Student: The target is the YjcQ protein of Lactococcus lactis subsp. cremoris: MAKDDFFYISYKILAYLYHAMKKGEKIDPGVFDPQNYRVSYPYLNDILEELKENGYIKGVSFIETKDGKLITGLSDIKITIKTRIAS

The starting nanobody is: QVQLVESGGSLVQPGGSLRLSCAASGRPFSNLAMGWFRQAPGKEREFVAAISKSGGSTNYADSAKGRFTLSRDNTKNTVYLQMNSLKPDDTAVYYCAANFADYPTPYEEAYYYWGQGTQVTVSS

This is the structural model for those sequences.
């Protein structure tokens, strides 16, 4: 529940994307169900935004709405060269 | 893996009513926020209505307010779009969509799962 689940969830998402890229498999949007990680939708969005801002993923965008931040473009999400080097 | 299957589209006369259904499978239905979009020939797909995971919050496009009602039945893993006072302008293919957001968003880019669509035709 502490700082470890932020990094753990980040690791799981990046590992999944890396594996899918290597195998040529389509991304299953179910990996982005916050319930998989027992976290809230905003918390998972914060993780994904951090991954994007640090250059680990691309293809997603975030829209600020009156009800909160909304992620778009998850169907097109990809890892970057930075992620491949770090693995 | 979420599969969405729409049903209920048909030909109706102006002023008529129609109820669309969308059955979801593959994930716990309570994890899904659900939406309806439509696309008329030659037009871009547009938002119609959306409902939160719990069913406690809904969002309607201006063209749907007062005429369409979206509800969900979590025991049947199904959402329903009740369409009343139908007009020729409502003619379109209606698509069910789903995502994991906490609120009923009108932004189609936030939806990950889509059905194949059901045709609604409003014509005299």
């Amino acid at each position: 529940m502490a700082k470890d689940d932020f990094f753990y969830i980040s690791y799981k998402i990046l590992a999944y994307l890396y594996h899918a890229m290597k195998k040529g498999e389509k991304i299953d949007p179910g990996v982005f169900d916050p319930q998989n990680y027992r976290v809230s939708y905003p918390y998972l969005n914060d993780i994904l935004e951090e991954l994007k801002e640090n250059g680990y993923i691309k293809g997603v965008s975030f829209i600020e709405t009156k009800d909160g931040k909304l992620i778009t473009g998850l169907s097109d999400i990809k890892i970057t060269i930075k992620t491949r080097i770090a693995s | 893996q979420v599969q969405l299957v729409e049903s209920g589209g048909s030909l109706v006369q102006p002023g008529g009513s129609l109820r669309l259904s969308c059955a979801a499978s593959g994930r716990p239905f309570s994890n899904l926020a659900m939406g309806w979009f439509r696309q008329a020939p030659g037009k871009e797909r547009e938002f119609v209505a959306a409902i939160s995971k719990s069913g406690g919050s809904t969002n309607y496009a201006d063209s749907a307010k007062g005429r369409f009602t979206l509800s969900r039945d979590n025991t049947k893993n199904t959402v329903y779009l009740q369409m009343n006072s139908l007009k020729p302008d409502d003619t379109a293919v209606y698509y069910c969509a789903a995502n994991f957001a906490d609120y009923p968003t009108p932004y189609e880019e936030a939806y990950y799962y889509w059905g194949q669509g059901t045709q609604v035709t409003v014509s005299s």

How does it sit, numbering each chain sequentially?

Tutor: Every structure and outcome here is a model's prediction, not a measurement. CDR3 makes most of the contact. Its F100 lies against target G30, F32, D33 and P34, while Y103, T105, Y107 and A110 gather around target L70. Binder Y112 and Y113 rest on target P29. From CDR1, R27 and N31 engage target D33.

Student: Does A101T+D102F in CDR3 give the target a stronger partner?

Tutor: No, a far weaker one is predicted. Both original residues touch target Y41. Threonine keeps that contact and adds target L70, but phenylalanine only grazes target P42. CDR1 also loses hydrogen bonds to target D33 and N36, so the disturbance seems to spread.

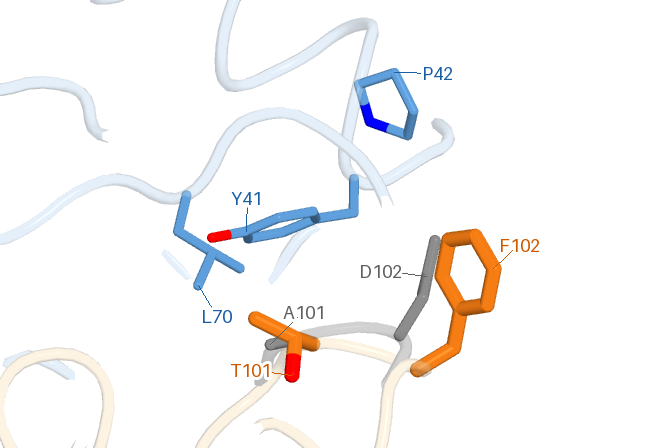
A101T+D102F is shown near target Y41, P42 and L70, with old side chains gray, new ones orange and target residues blue. In every panel, a dashed line is a polar contact in that particular model; some don't hold up in repeat predictions, and the text doesn't count them.

Student: Is R27P+Y107G a downgrade?

Tutor: Yes, a predicted downgrade. Proline gives up arginine's salt bridge to target D33 and hydrogen bond to N36. Glycine removes the CDR3 ring covering target I63, T65 and L70. Either loss could be responsible.

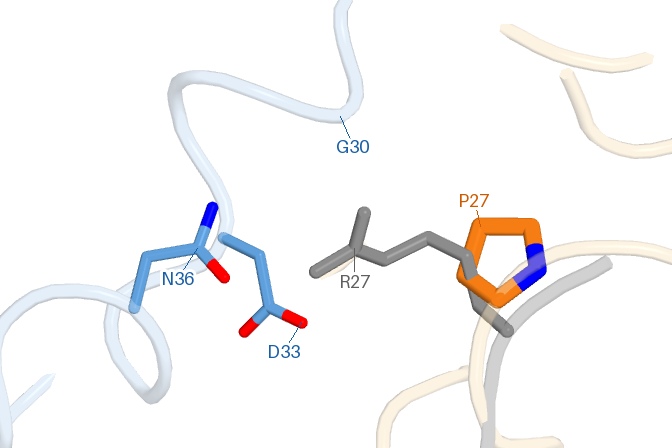
R27P is shown with target G30, D33 and N36.

Student: How does A101W affect recognition?

Tutor: Predicted recognition suffers. Tryptophan reaches beyond target Y41 to D67, G68 and L70, but binder D102 loses Y41 and binder Y103 loses its bond to G68. The bulk may displace its neighbours.

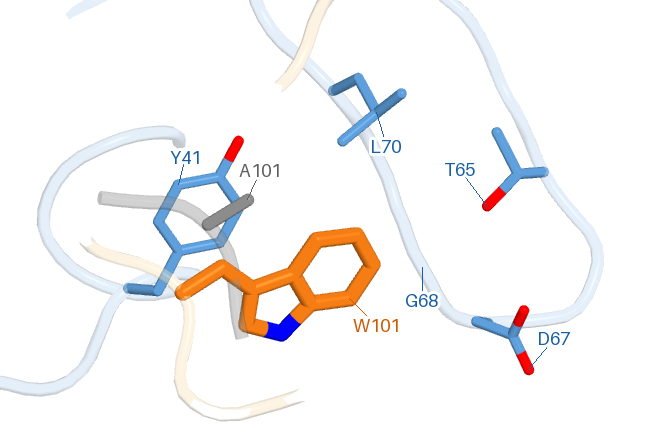
A101W is shown with target Y41, T65, D67, G68 and L70.

Student: Does F100R+Y107Q make a stronger partner?

Tutor: No, a much weaker one is expected, and the model cannot place it reliably. Aromatic rings on target P34 and L70 give way to polar side chains, which probably suit these greasy surfaces poorly.

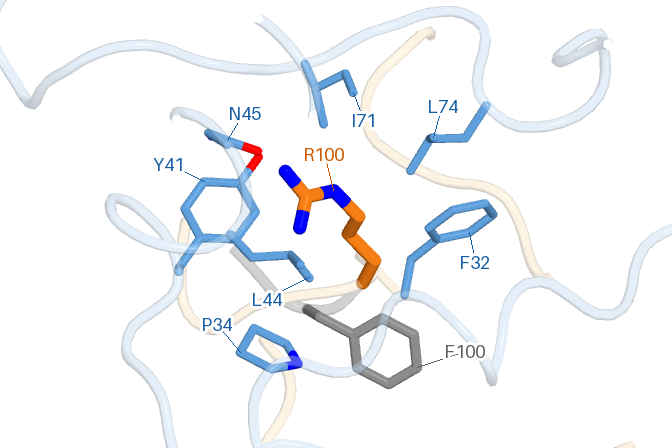
F100R, laid onto the starting pose, is shown with target F32, P34, Y41, L44, N45, I71 and L74.

Student: Is F100S alone a downgrade?

Tutor: Yes, a large predicted one, with no dependable pose. Serine is too small to cover the target from G30 to P34, which suggests that the phenylalanine is an anchor.

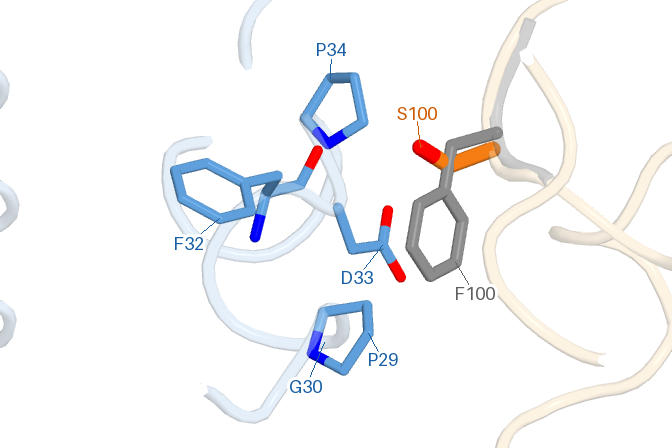
F100S, laid onto the starting pose, is shown with target P29, G30, F32, D33 and P34.

Student: What does Y112P do to recognition?

Tutor: Predicted recognition improves, making this design the current lead. Proline keeps target P29, gives up L74 and gains a backbone hydrogen bond to S75. Binder Y113 also gains a bond to target D28, though contacts with target Y41 and G68 slip. Proline may stiffen CDR3 in a useful shape.

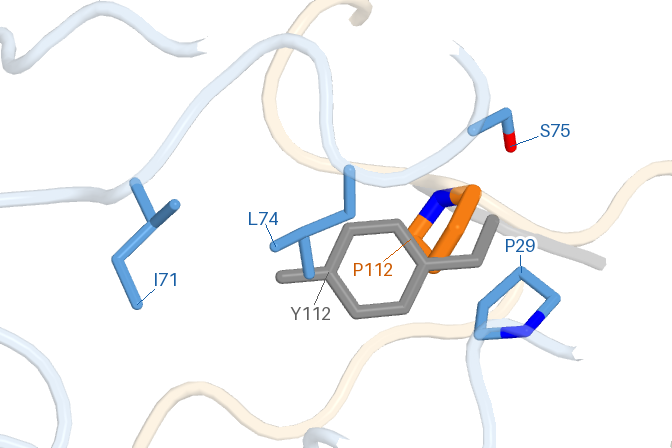
Y112P is shown with target P29, I71, L74 and S75.

Student: Does Y107L make a stronger partner than the current lead?

Tutor: No, an equivalent one is predicted, so tyrosine stays. Leucine loses target I63 and T65 but holds L70, and binder D102 regains target Y41. Hydrophobic cover of L70 may be enough here.

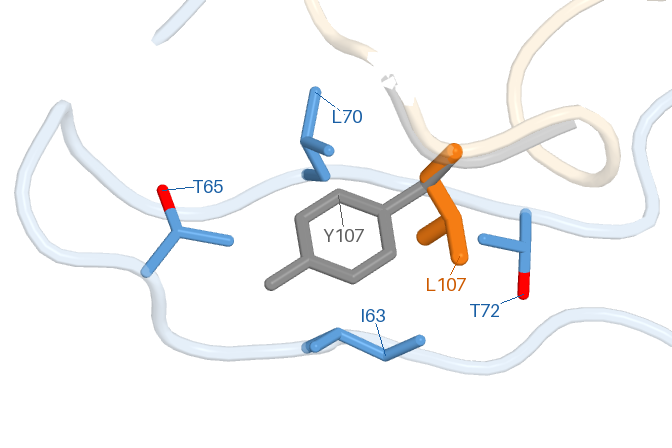
Y107L is shown with target I63, T65, L70 and T72.

Student: Is A101W+Y113L a downgrade?

Tutor: Yes, a steep one in the prediction, and its placement is uncertain. Tryptophan again adds bulk by target Y41, while leucine replaces a tyrosine that rests on target P29 and bonds to D28 and G30. Both could contribute.

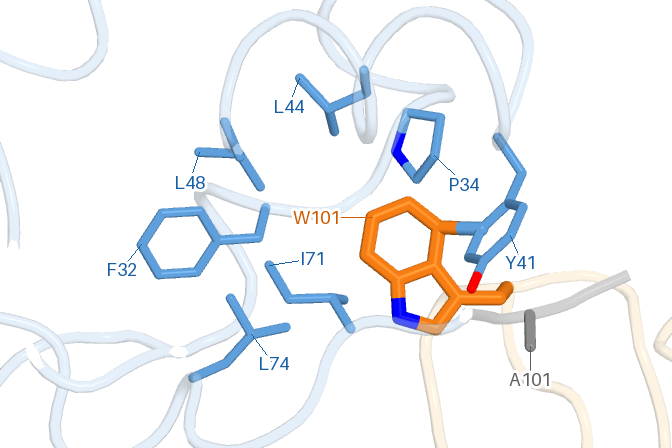
A101W is shown with target F32, P34, Y41, L44, L48, I71 and L74.

Student: How does R27N+Y103D affect recognition?

Tutor: It improves in the model, and this becomes the current lead. Asparagine trades arginine's salt bridge and wider contacts for a hydrogen bond to target D33. Aspartate touches target D67, as tyrosine does, but brings like charges together, which normally repel. These contacts don't explain the gain.

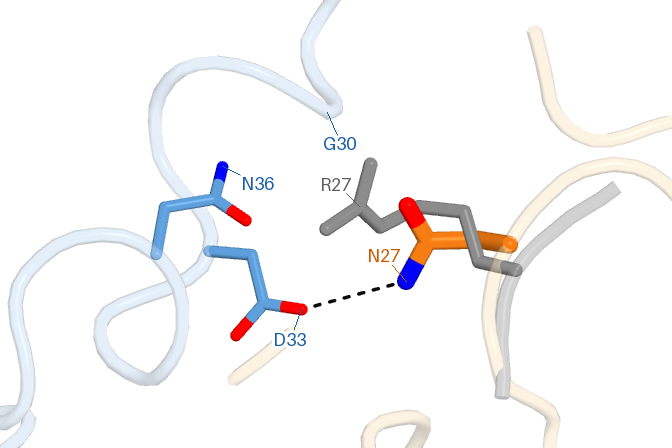
R27N is shown with target G30, D33 and N36.

Student: Does S54N+Y113F give a stronger partner?

Tutor: No, a far weaker one is predicted. Binder position 54, in CDR2, has no lasting target contact either way. Phenylalanine keeps target P29 but loses the bonds to D28 and G30, and binder N31 leaves target Q35. The blame can't be divided.

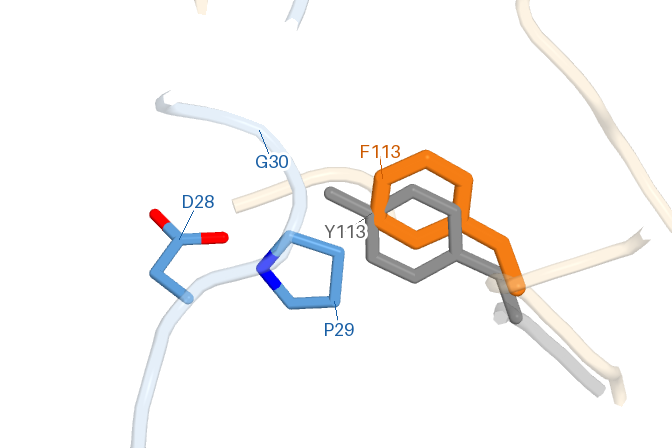
Y113F is shown with target D28, P29 and G30.

Student: Is D102S+D103Y a downgrade?

Tutor: Yes, a large predicted one. Serine only brushes target Y41, much as aspartate does. Tyrosine removes the like-charge pairing, bonds to target T65 and reaches L70, although binder Y107 loses target I63. The local contacts look better, so they don't account for the drop.

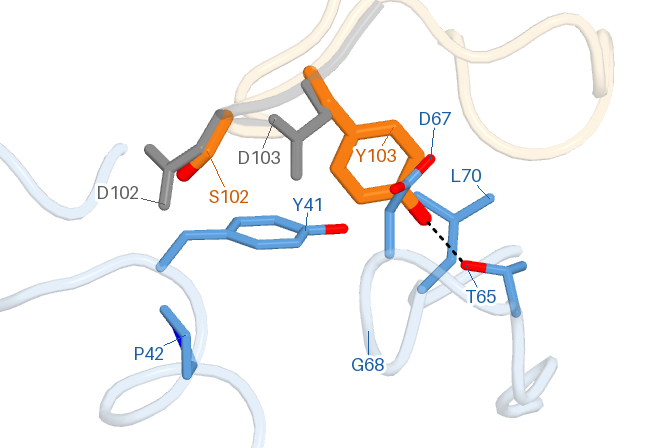
D102S+D103Y is shown with target Y41, P42, T65, D67, G68 and L70.

Student: What does A33L+Y113F do to recognition?

Tutor: Predicted recognition improves, and the pair enters the current lead. Binder position 33, in CDR1, stays clear of the target, so leucine might act by supporting the loops. Phenylalanine again keeps target P29 without tyrosine's hydrogen bonds. Those bonds are apparently dispensable in this design, but neither substitution can take the credit alone.

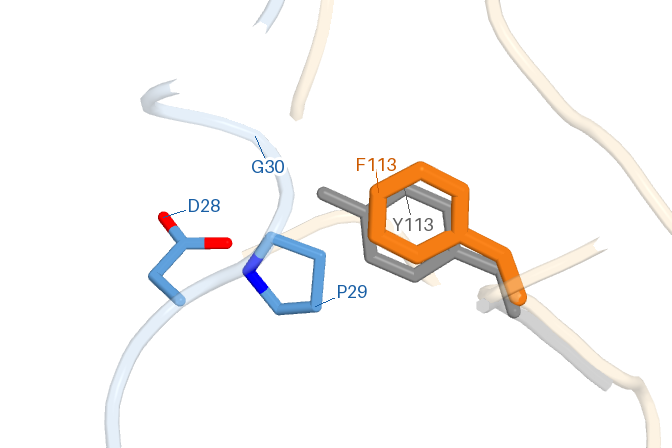
Y113F is shown with target D28, P29 and G30.

Student: Does A101W make a stronger partner on this background?

Tutor: No, a much weaker one is expected, without a trustworthy pose. Alanine fits against target Y41, and tryptophan fares badly in every design containing it, which suggests limited room.

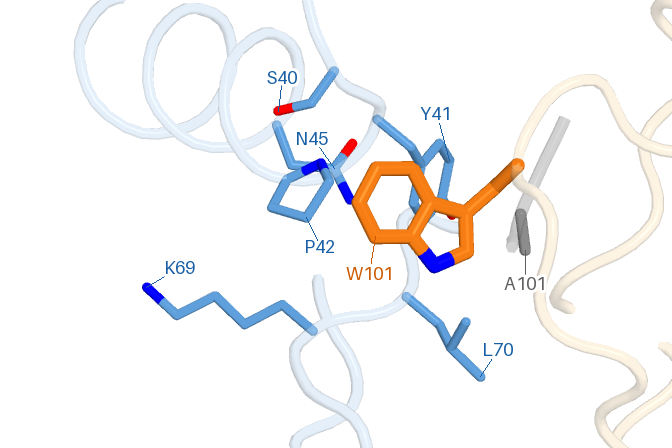
A101W, laid onto the earlier design's pose, is shown with target S40, Y41, P42, N45, K69 and L70.

Student: Is going back with N27R a downgrade?

Tutor: No, the model sees essentially a lateral move, so asparagine stays. Arginine restores the salt bridge to target D33 and bonds to G30 and N36, to no clear benefit. This hints that Y103D drives the earlier gain, though the background differs.

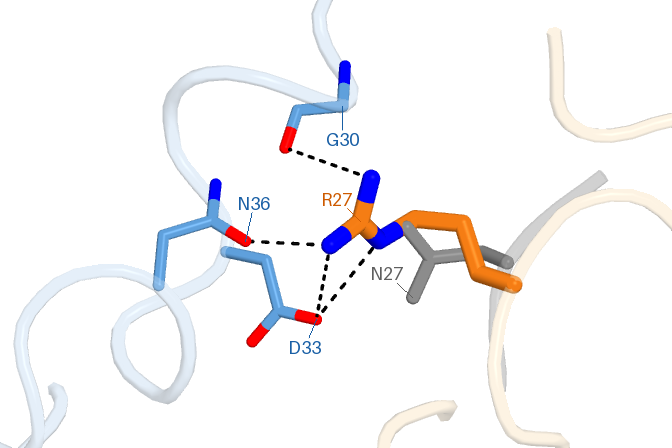
N27R is shown with target G30, D33 and N36.

Student: How does A101S+F113L affect recognition?

Tutor: Predicted recognition suffers badly. Serine still touches target Y41 and leucine still touches P29, but binder F100 loses target G30 and binder Y107 loses target L70. Either substitution might be unseating CDR3.

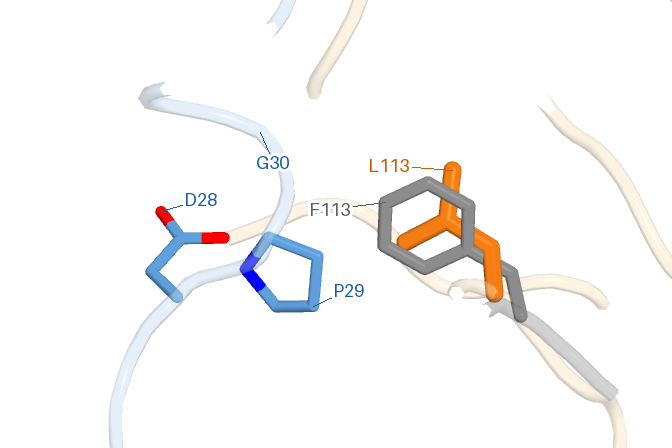
F113L is shown with target D28, P29 and G30.

Student: Does F113S give a stronger partner?

Tutor: No, a far weaker one is predicted, with no reliable placement. Serine removes the ring lying on target P29. Aromatic rings pack well against proline, which may also explain why both designs with leucine here do poorly.

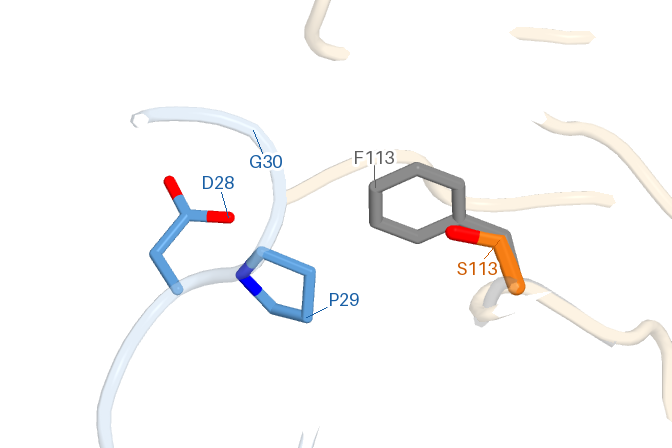
F113S, laid onto the earlier design's pose, is shown with target D28, P29 and G30.

Student: Which design comes out best overall?

Tutor: The one carrying R27N+A33L+Y103D+Y112P+Y113F. It is predicted to bind far better than the start, with a confidently modelled interface: QVQLVESGGSLVQPGGSLRLSCAASGNPFSNLLMGWFRQAPGKEREFVAAISKSGGSTNYADSAKGRFTLSRDNTKNTVYLQMNSLKPDDTAVYYCAANFADDPTPYEEAYPFWGQGTQVTVSS

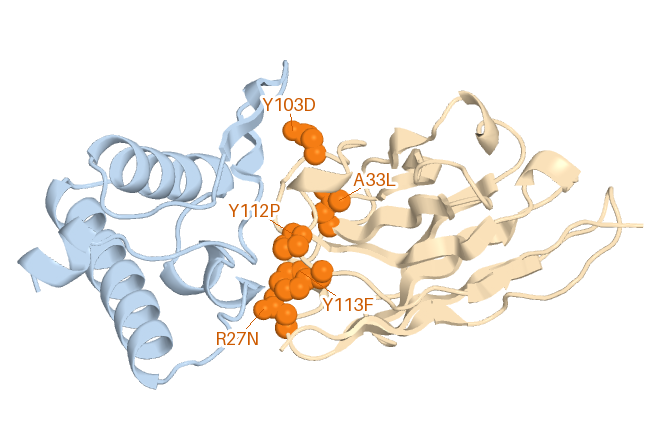
The whole final complex is shown with the target pale blue, the binder pale orange and side chains differing from the start as orange spheres.

Student: What does this target want from a binder?

Tutor: The predictions favor aromatic rings at binder 100, over target G30 to P34, and at 113, on target P29, with proline beside it at 112. They favor alanine at 101 against target Y41, and tyrosine or leucine at 107 over target L70. At 27, asparagine and arginine serve equally beside target D33, which binder N31 also engages. Binder D103 and L33 belong to the best design, but each enters with another substitution and its role is unexplained.

The predictions argue against serine at 100 or 113 and tryptophan at 101. Less certainly, because they come only in pairs, they discourage replacing D102, putting leucine at 113, or stripping contacts from 27 and 107 together. Extra contacts alone are a poor guide to predicted binding here.